A minibinder against a GreA/GreB family elongation factor

A methionine on an exposed strand marked the binding site on this target, a GreA/GreB family elongation factor from Chitinophaga. Arginines and aromatic residues lay nearby.

Target sequence: MNITQKSQPIIHQDDHAIILTYLGTEATDPLKTKLEQAKIVPQDEFPRDVVRLHSRVVVRDKMARMNFTYHMALPGSNQSVVAPIGMAILGLQKGEEVRLQERNGKKYYIVMEVSNPTS

Starting binder, 87 residues: SEADQIDFHYEFNGNIVSLARVVRRVEKKNLSERRLRLVVESLYDMARDNGLTVEQIKRGFRKYPRAYRVLLRVIREREREERRRRQ

Folding the sequences together gives this model.
């Protein structure tokens, strides 16, 4: 599975710490690559429209011409950061596009809306 | 742009009932075979990502004949692709 996006992912420092714990036990290459490429930022610098853990995200599947709501959850949940869609959209800002390439075809997603927990 | 048109929006909560509700809406749209295939692939992949088994997904589609026939083709194709990956 390959994830391709044009912008550098932005990842909350707290999420980064949590995800690293799970990488040691689950070893997902695409997520590891995304973390290595990402800008890790503290809470005070984290943009409100970037997908993070616990985001409610409206995602567009371009090929299917459908929007769907995705709940970004901790690893071990049904919808989670280690699922293919979750890995693809993590760290994307509203309006950004990502391509997910699998052996069963290509998926093209756009982040349409992001609702994050607020302080 | 025409490429940015949206057929509909859905919320899927990771269970068979919410899946069946979406599939009913898809069946009612009477999409072309090409469009239906793309939609069913998207729903299948989303449902698997949400931890639903193939049998659970079949249960969500079973009442909707056109979508169900397409689903069965998608399942066969995905299973063939999985077998090739193991080699």

Nothing here rests on binding measurements; every structure and effect was predicted. In the starting model, the binder's first strand paired with the target strand carrying that methionine, M66, while its second helix lay across target M66, F68 and I85. Each variant was made from the best design so far and compared with it.

1. Two replacements were made to the binder, Q5D and R35Y, and the predicted outcome was a large decline in binding. Binder Q5 had made a backbone hydrogen bond to target R60. Binder R35 had lain against target R65, despite their like charges, and hydrogen-bonded to the backbone of M63 and A64. The variant could not be placed reliably, so neither replacement could be blamed alone.

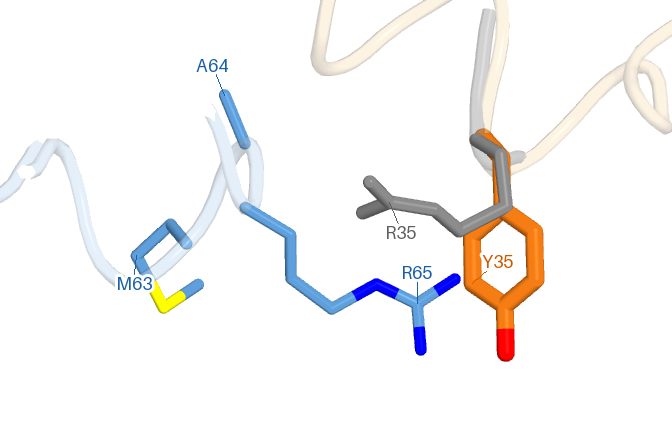
R35Y laid onto the earlier pose near target M63, A64 and R65, with the old side chain gray, the new one orange and target residues blue. Each close-up shows one of several predicted models, with close polar atoms joined by dashes; a bond that most other predictions lack is treated as absent in the text.

2. Modelling suggested that I6R with R35V greatly loosened binding. Binder I6 had rested against target R60 and N67, and no dependable arrangement emerged for the variant. An arginine at position 6 might have been repelled by target R60, while valine could not reproduce the side-chain hydrogen bonds of binder R35.

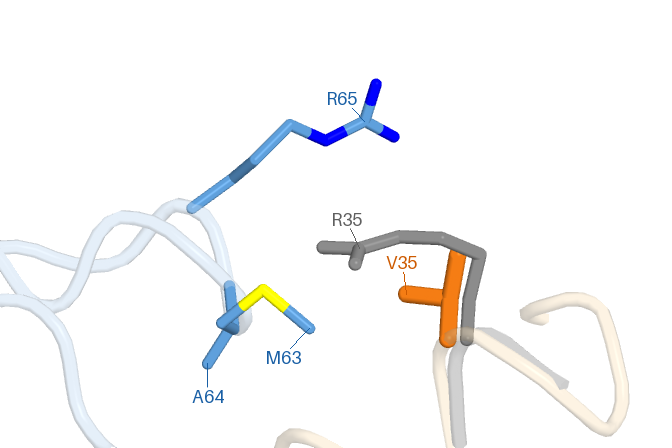
R35V superimposed on the earlier pose, with target M63, A64 and R65.

3. The binder with F8L and M46D was a weaker predicted hit than the best design so far. Binder L8 still touched target M66 and paired with the backbone of N67, adding a bond to R65, although binder H9 lost target V58. Binder D46 met target F68 and I85, as methionine had. Placing a carboxylate against those hydrophobic residues probably cost favorable hydration.

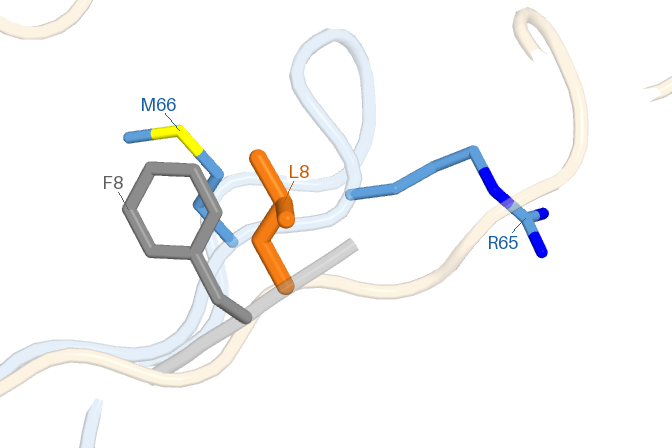
F8L beside target R65 and M66.

4. The F8W and M46Y variant seemed, in the model, to bind less strongly. Binder Y46 kept target F68 and I85, reached Y70 and hydrogen-bonded to Q79. However, binder W8 gave up target M66 and the backbone bond to N67, only grazing N67 and M112. The salt bridges from binder D7 to target R65 and binder E11 to target R56 also vanished. The bulky indole may have disturbed the strand pairing.

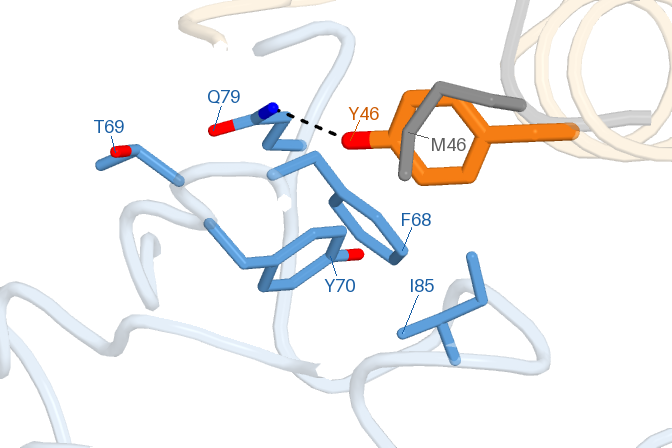
M46Y among target F68, T69, Y70, Q79 and I85.

5. I6D with R35W yielded a binder predicted to grip the target far less firmly. No trustworthy complex was obtained. Aspartate removed the hydrophobic side chain that had met target R60 and N67, and tryptophan put a rigid ring where binder R35 had reached the target backbone. Losing R35 was common to variants 1, 2 and 5, but each carried another replacement too.

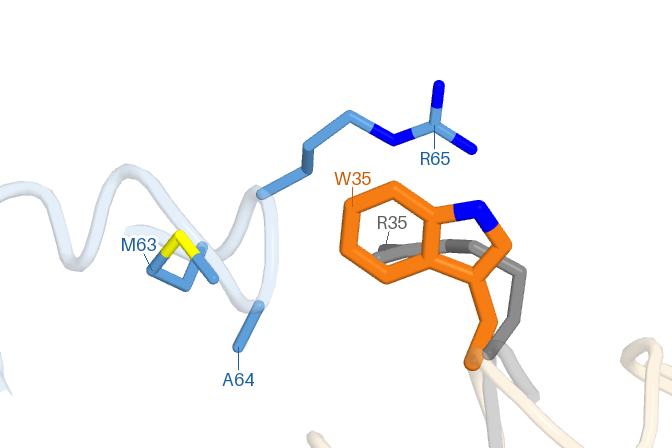
R35W overlaid on the earlier pose, next to target M63, A64 and R65.

6. D4Q and F8M were introduced together, and predicted binding declined. Binder M8 preserved the contact with target M66 and the backbone bond to N67. Binder Q4 made no lasting contact, whereas D4 had a backbone hydrogen bond to target R60, and binder D7 lost its salt bridge to target R65. Either less negative charge near those arginines or a more flexible residue at position 8 could have contributed.

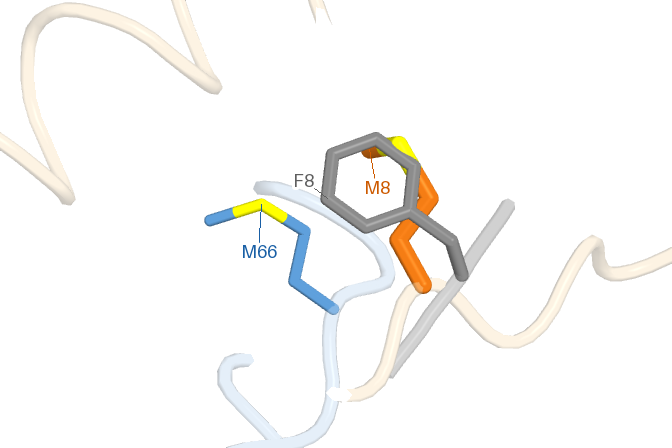
F8M next to target M66.

7. The modelled complex suggested that F8I left binding essentially unchanged. Binder I8 lay against target M66, kept the backbone bond to N67 and added one to R65. Binder R35 also gained a bond to the backbone of target R65. Isoleucine is hydrophobic and suits strands, so the aromatic ring appeared dispensable. With no clear gain, F8 was retained.

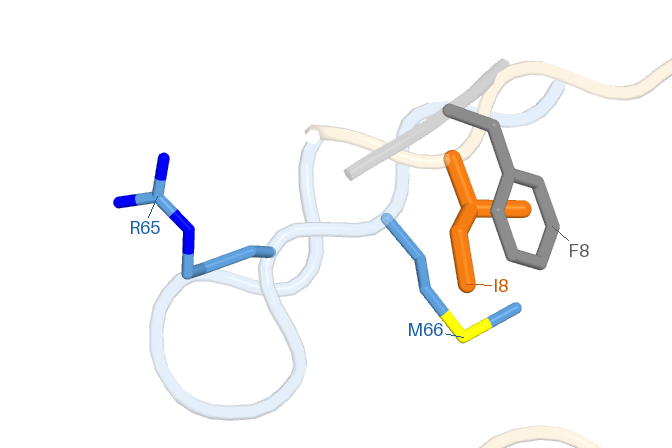
F8I with target R65 and M66.

8. The binder with F8L and M46H was computed to be a comparable hit, and was not carried forward. Binder L8 kept the contacts of phenylalanine. Binder H46 stayed on target F68 but exchanged I85 for Y109, with which it formed a hydrogen bond. Since variant 3 also carried F8L, the comparison pointed to aspartate at position 46 as the liability there. A largely neutral ring apparently suited this patch better than a negative charge.

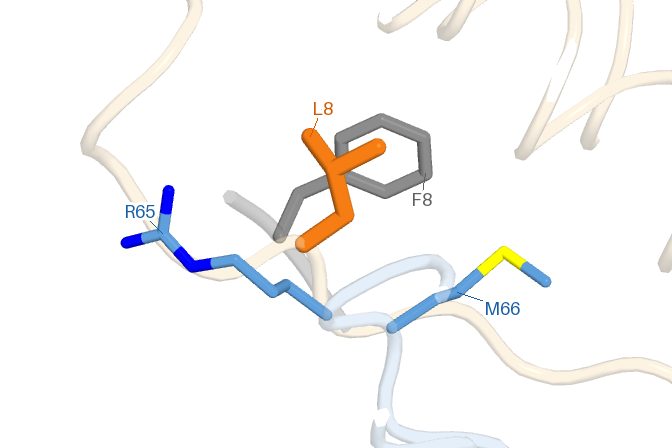
F8L shown alongside target R65 and M66.

9. The L38F variant appeared to bind much less strongly in the prediction. Binder L38 had only brushed target M63 and A64, yet phenylalanine left the binder without a reliable placement. Those light contacts did not explain so large an effect. The ring may have crowded the target loop or disturbed the binder's own packing.

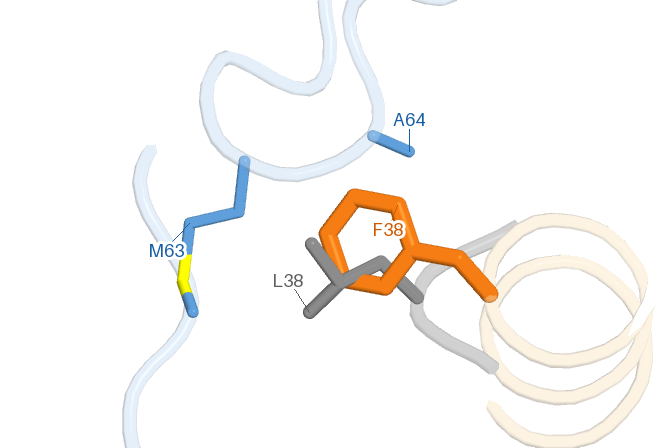
L38F near target M63 and A64.

10. D45L yielded a binder expected to grip less firmly. Binder D45 had formed a salt bridge with target K107, whereas leucine could only lean against it. Binder D49 took up a bridge to that lysine, but binder E11 lost its bridge to target R56, and binder N50 lost its packing against target Q79. The result suggested that charge at position 45 mattered more than added hydrophobic surface.

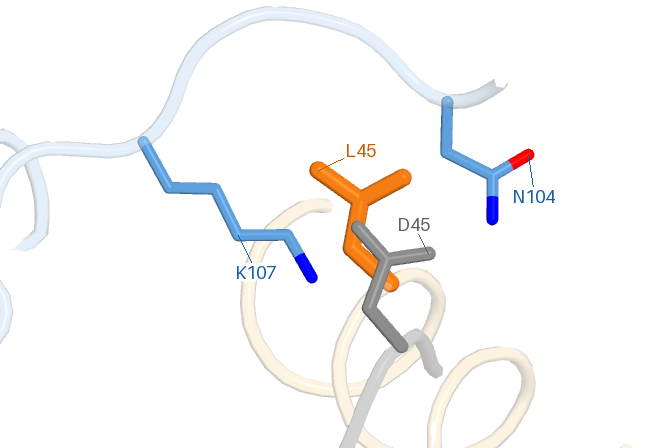
D45L beside target N104 and K107.

11. The replacement E11Q was made, and predicted binding stayed about the same. Binder Q11 touched target H71 in place of T69, and the salt bridge to R56 disappeared. Contacts shifted along the chain: binder Q5 and I6 gained hydrogen bonds to target R60 and R65, while binder D7, H9 and Y10 each lost an interaction. Gains and losses may have cancelled, and E11 was kept.

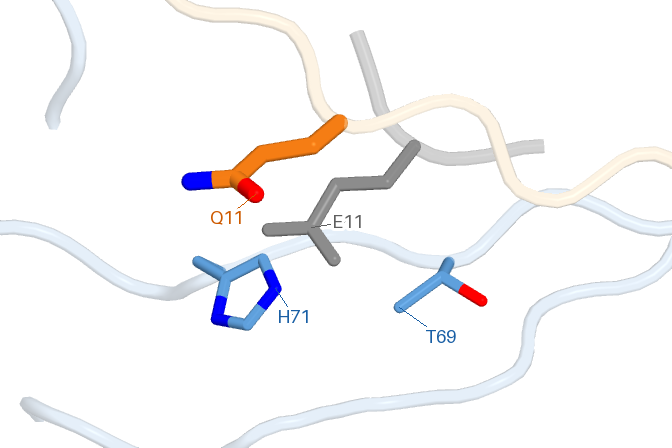
E11Q with target T69 and H71, the old binder laid onto the new pose.

12. Modelling indicated that R35I sharply loosened binding. No credible complex formed, and here the replacement stood alone. Isoleucine could neither reach as far as binder R35 nor donate side-chain hydrogen bonds to the backbone of target M63 and A64. Those bonds plausibly helped position the helix, and their loss might also account for variants 1, 2 and 5.

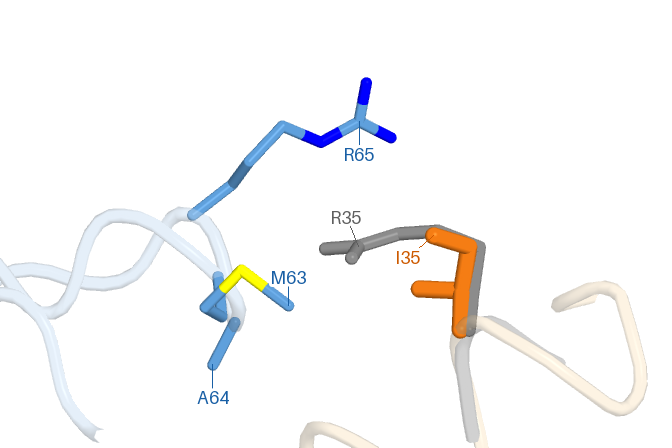
R35I placed on the earlier pose, facing target M63, A64 and R65.

13. The binder with D49W and R85E was a stronger predicted hit, and became the best design so far. Binder W49 met target P84 and I85, as aspartate had, but offered them a broad, largely nonpolar ring. Binder R85 had sat close to the like-charged target R103, whereas E85 made no persistent contact. Better hydrophobic burial and relief of repulsion were both plausible, and their shares could not be separated.

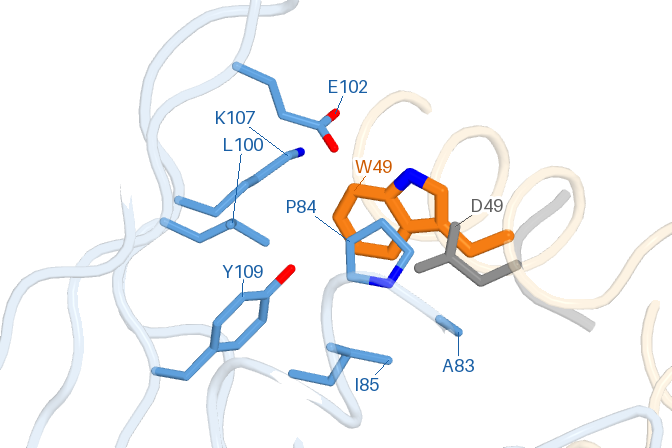
D49W amid target A83, P84, I85, L100, E102, K107 and Y109.

14. The R35E and R78Q variant seemed to bind less strongly in the model. Both replacements removed a like-charge pairing, binder R35 with target R65 and binder R78 with target K107. Yet binder E35 found no stable partner, and the bond to the backbone of target A64 was gone. Binder Q78 merely grazed target N104, and binder L38 lost target M63. Glutamate cannot donate to a backbone carbonyl, which fitted the earlier results at position 35, although Q78 may have contributed.

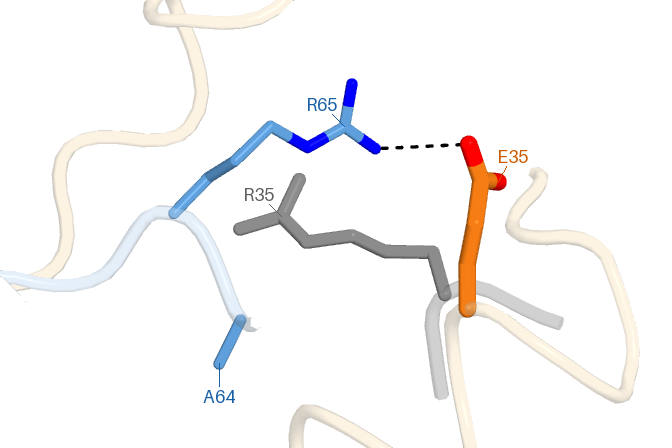
R35E near target A64 and R65.

15. V39I yielded a binder predicted to grip far less firmly. Binder V39 had nestled against target M66, and with isoleucine the complex could no longer be modelled with confidence. The difference was only one methylene group. This suggested a snug fit around the methionine, with little room for a larger side chain.

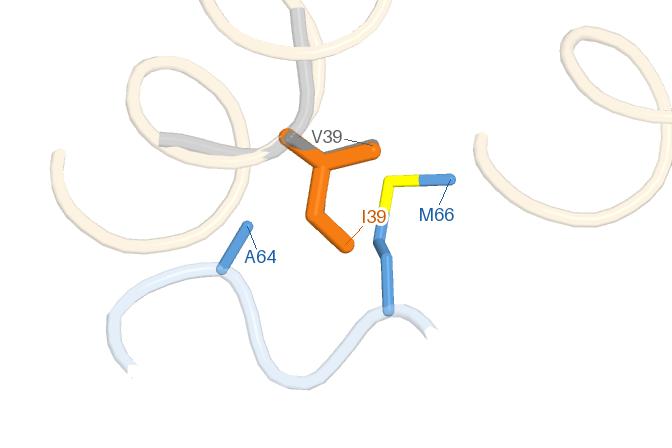
V39I set onto the earlier pose, beside target A64 and M66.

16. The replacement Y10V was made, and the predicted outcome was an improvement. Binder V10 kept the backbone bonds to target N67 and T69 and the contact with F68, but no longer touched M66. A lost contact did not itself explain the gain. Valine favors strands, and its smaller size may have eased crowding. The new best design so far carried Y10V, D49W and R85E.

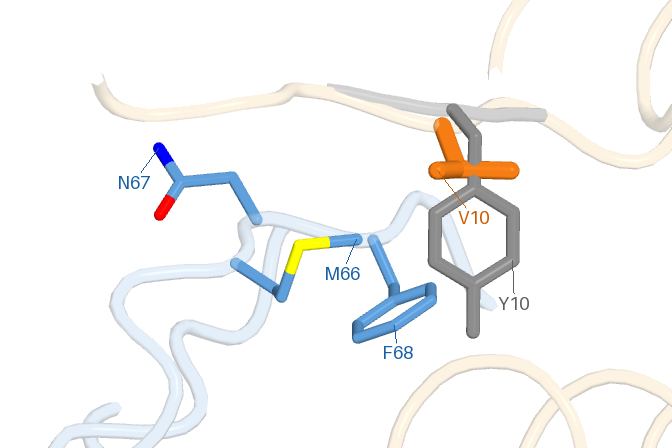
Y10V with target M66, N67 and F68.

17. The modelled complex suggested that D4Q with I6Y made little difference to binding. Binder Y6 rested on target N67, where I6 had by then only skimmed R65, and binder W49 gained target A83. Against that, binder Q4 and F8 lost backbone bonds to target R65, and binder D7 lost a salt bridge to target R60. The exchange appeared roughly even, and neither replacement was kept.

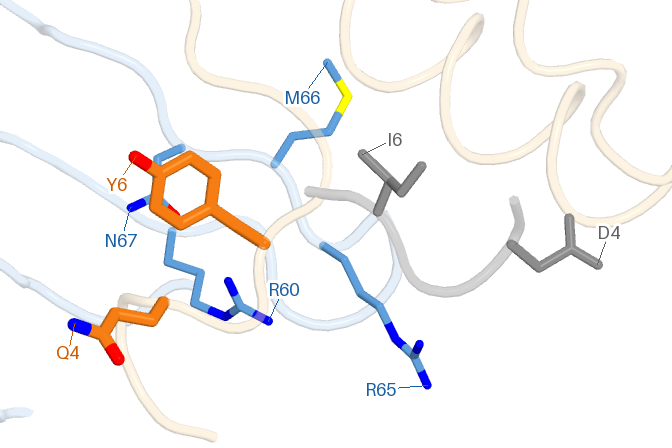
I6Y and D4Q near target R60, R65, M66 and N67, with the old binder laid onto the new pose.

18. The binder with V39L and N50F was a weaker hit in the prediction. Binder L39 touched target A64 as well as M66. Binder F50 lay against target Y70 and Q79 but could not keep the hydrogen bond that N50 made to Q79. Binder M46 lost target I85, although binder V10 gained target M66 and binder E85 bridged to target R103. Crowding at position 39 or the lost hydrogen bond could have outweighed these gains.

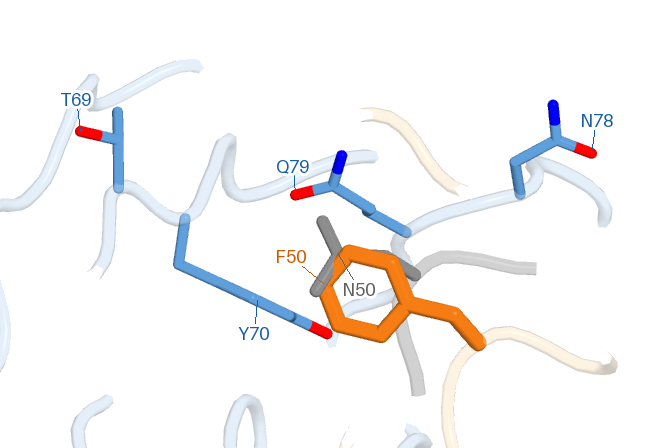
N50F among target T69, Y70, N78 and Q79.

The best design overall was variant 16, carrying Y10V, D49W and R85E. It was predicted to bind far better than the starting design, with a confidently modelled interface.

Final sequence: SEADQIDFHVEFNGNIVSLARVVRRVEKKNLSERRLRLVVESLYDMARWNGLTVEQIKRGFRKYPRAYRVLLRVIREREREERRERQ

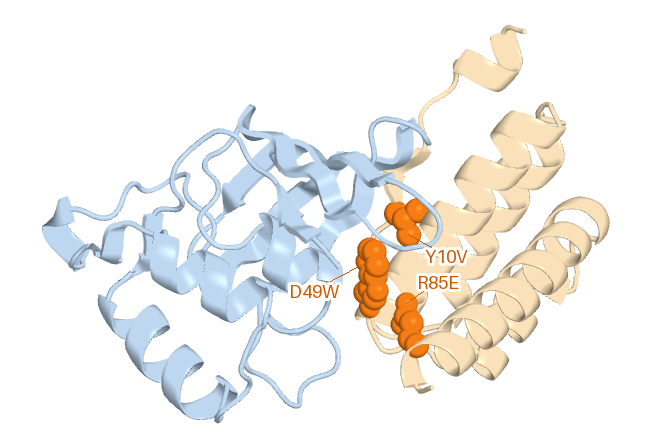
The whole final complex, with the target pale blue, the binder pale orange and side chains that differ from the start as orange spheres.

The predictions favored a binder strand paired with the target backbone from R65 to T69. Binder position 8 suited phenylalanine or isoleucine, with leucine tolerated in one combination, and position 10 suited valine better than tyrosine. Acidic binder D7 and E11 complemented target R60, R65 and R56, although glutamine served about as well at position 11.

Along the second helix, the predictions favored binder R35 for reaching the backbone of target A64, L38 and V39 for a close fit near target M63 to M66, and D45 opposite target K107. Binder M46 and W49 covered the hydrophobic patch of target F68, P84, I85 and L100, and binder N50 hydrogen-bonded to target Q79. W49 was favored as a pair with E85, which removed a positive charge near target R103. The models argued against replacing binder R35, enlarging positions 38 or 39, trading the charge at 45 for leucine, or burying a carboxylate at 46, and less conclusively against tryptophan at 8.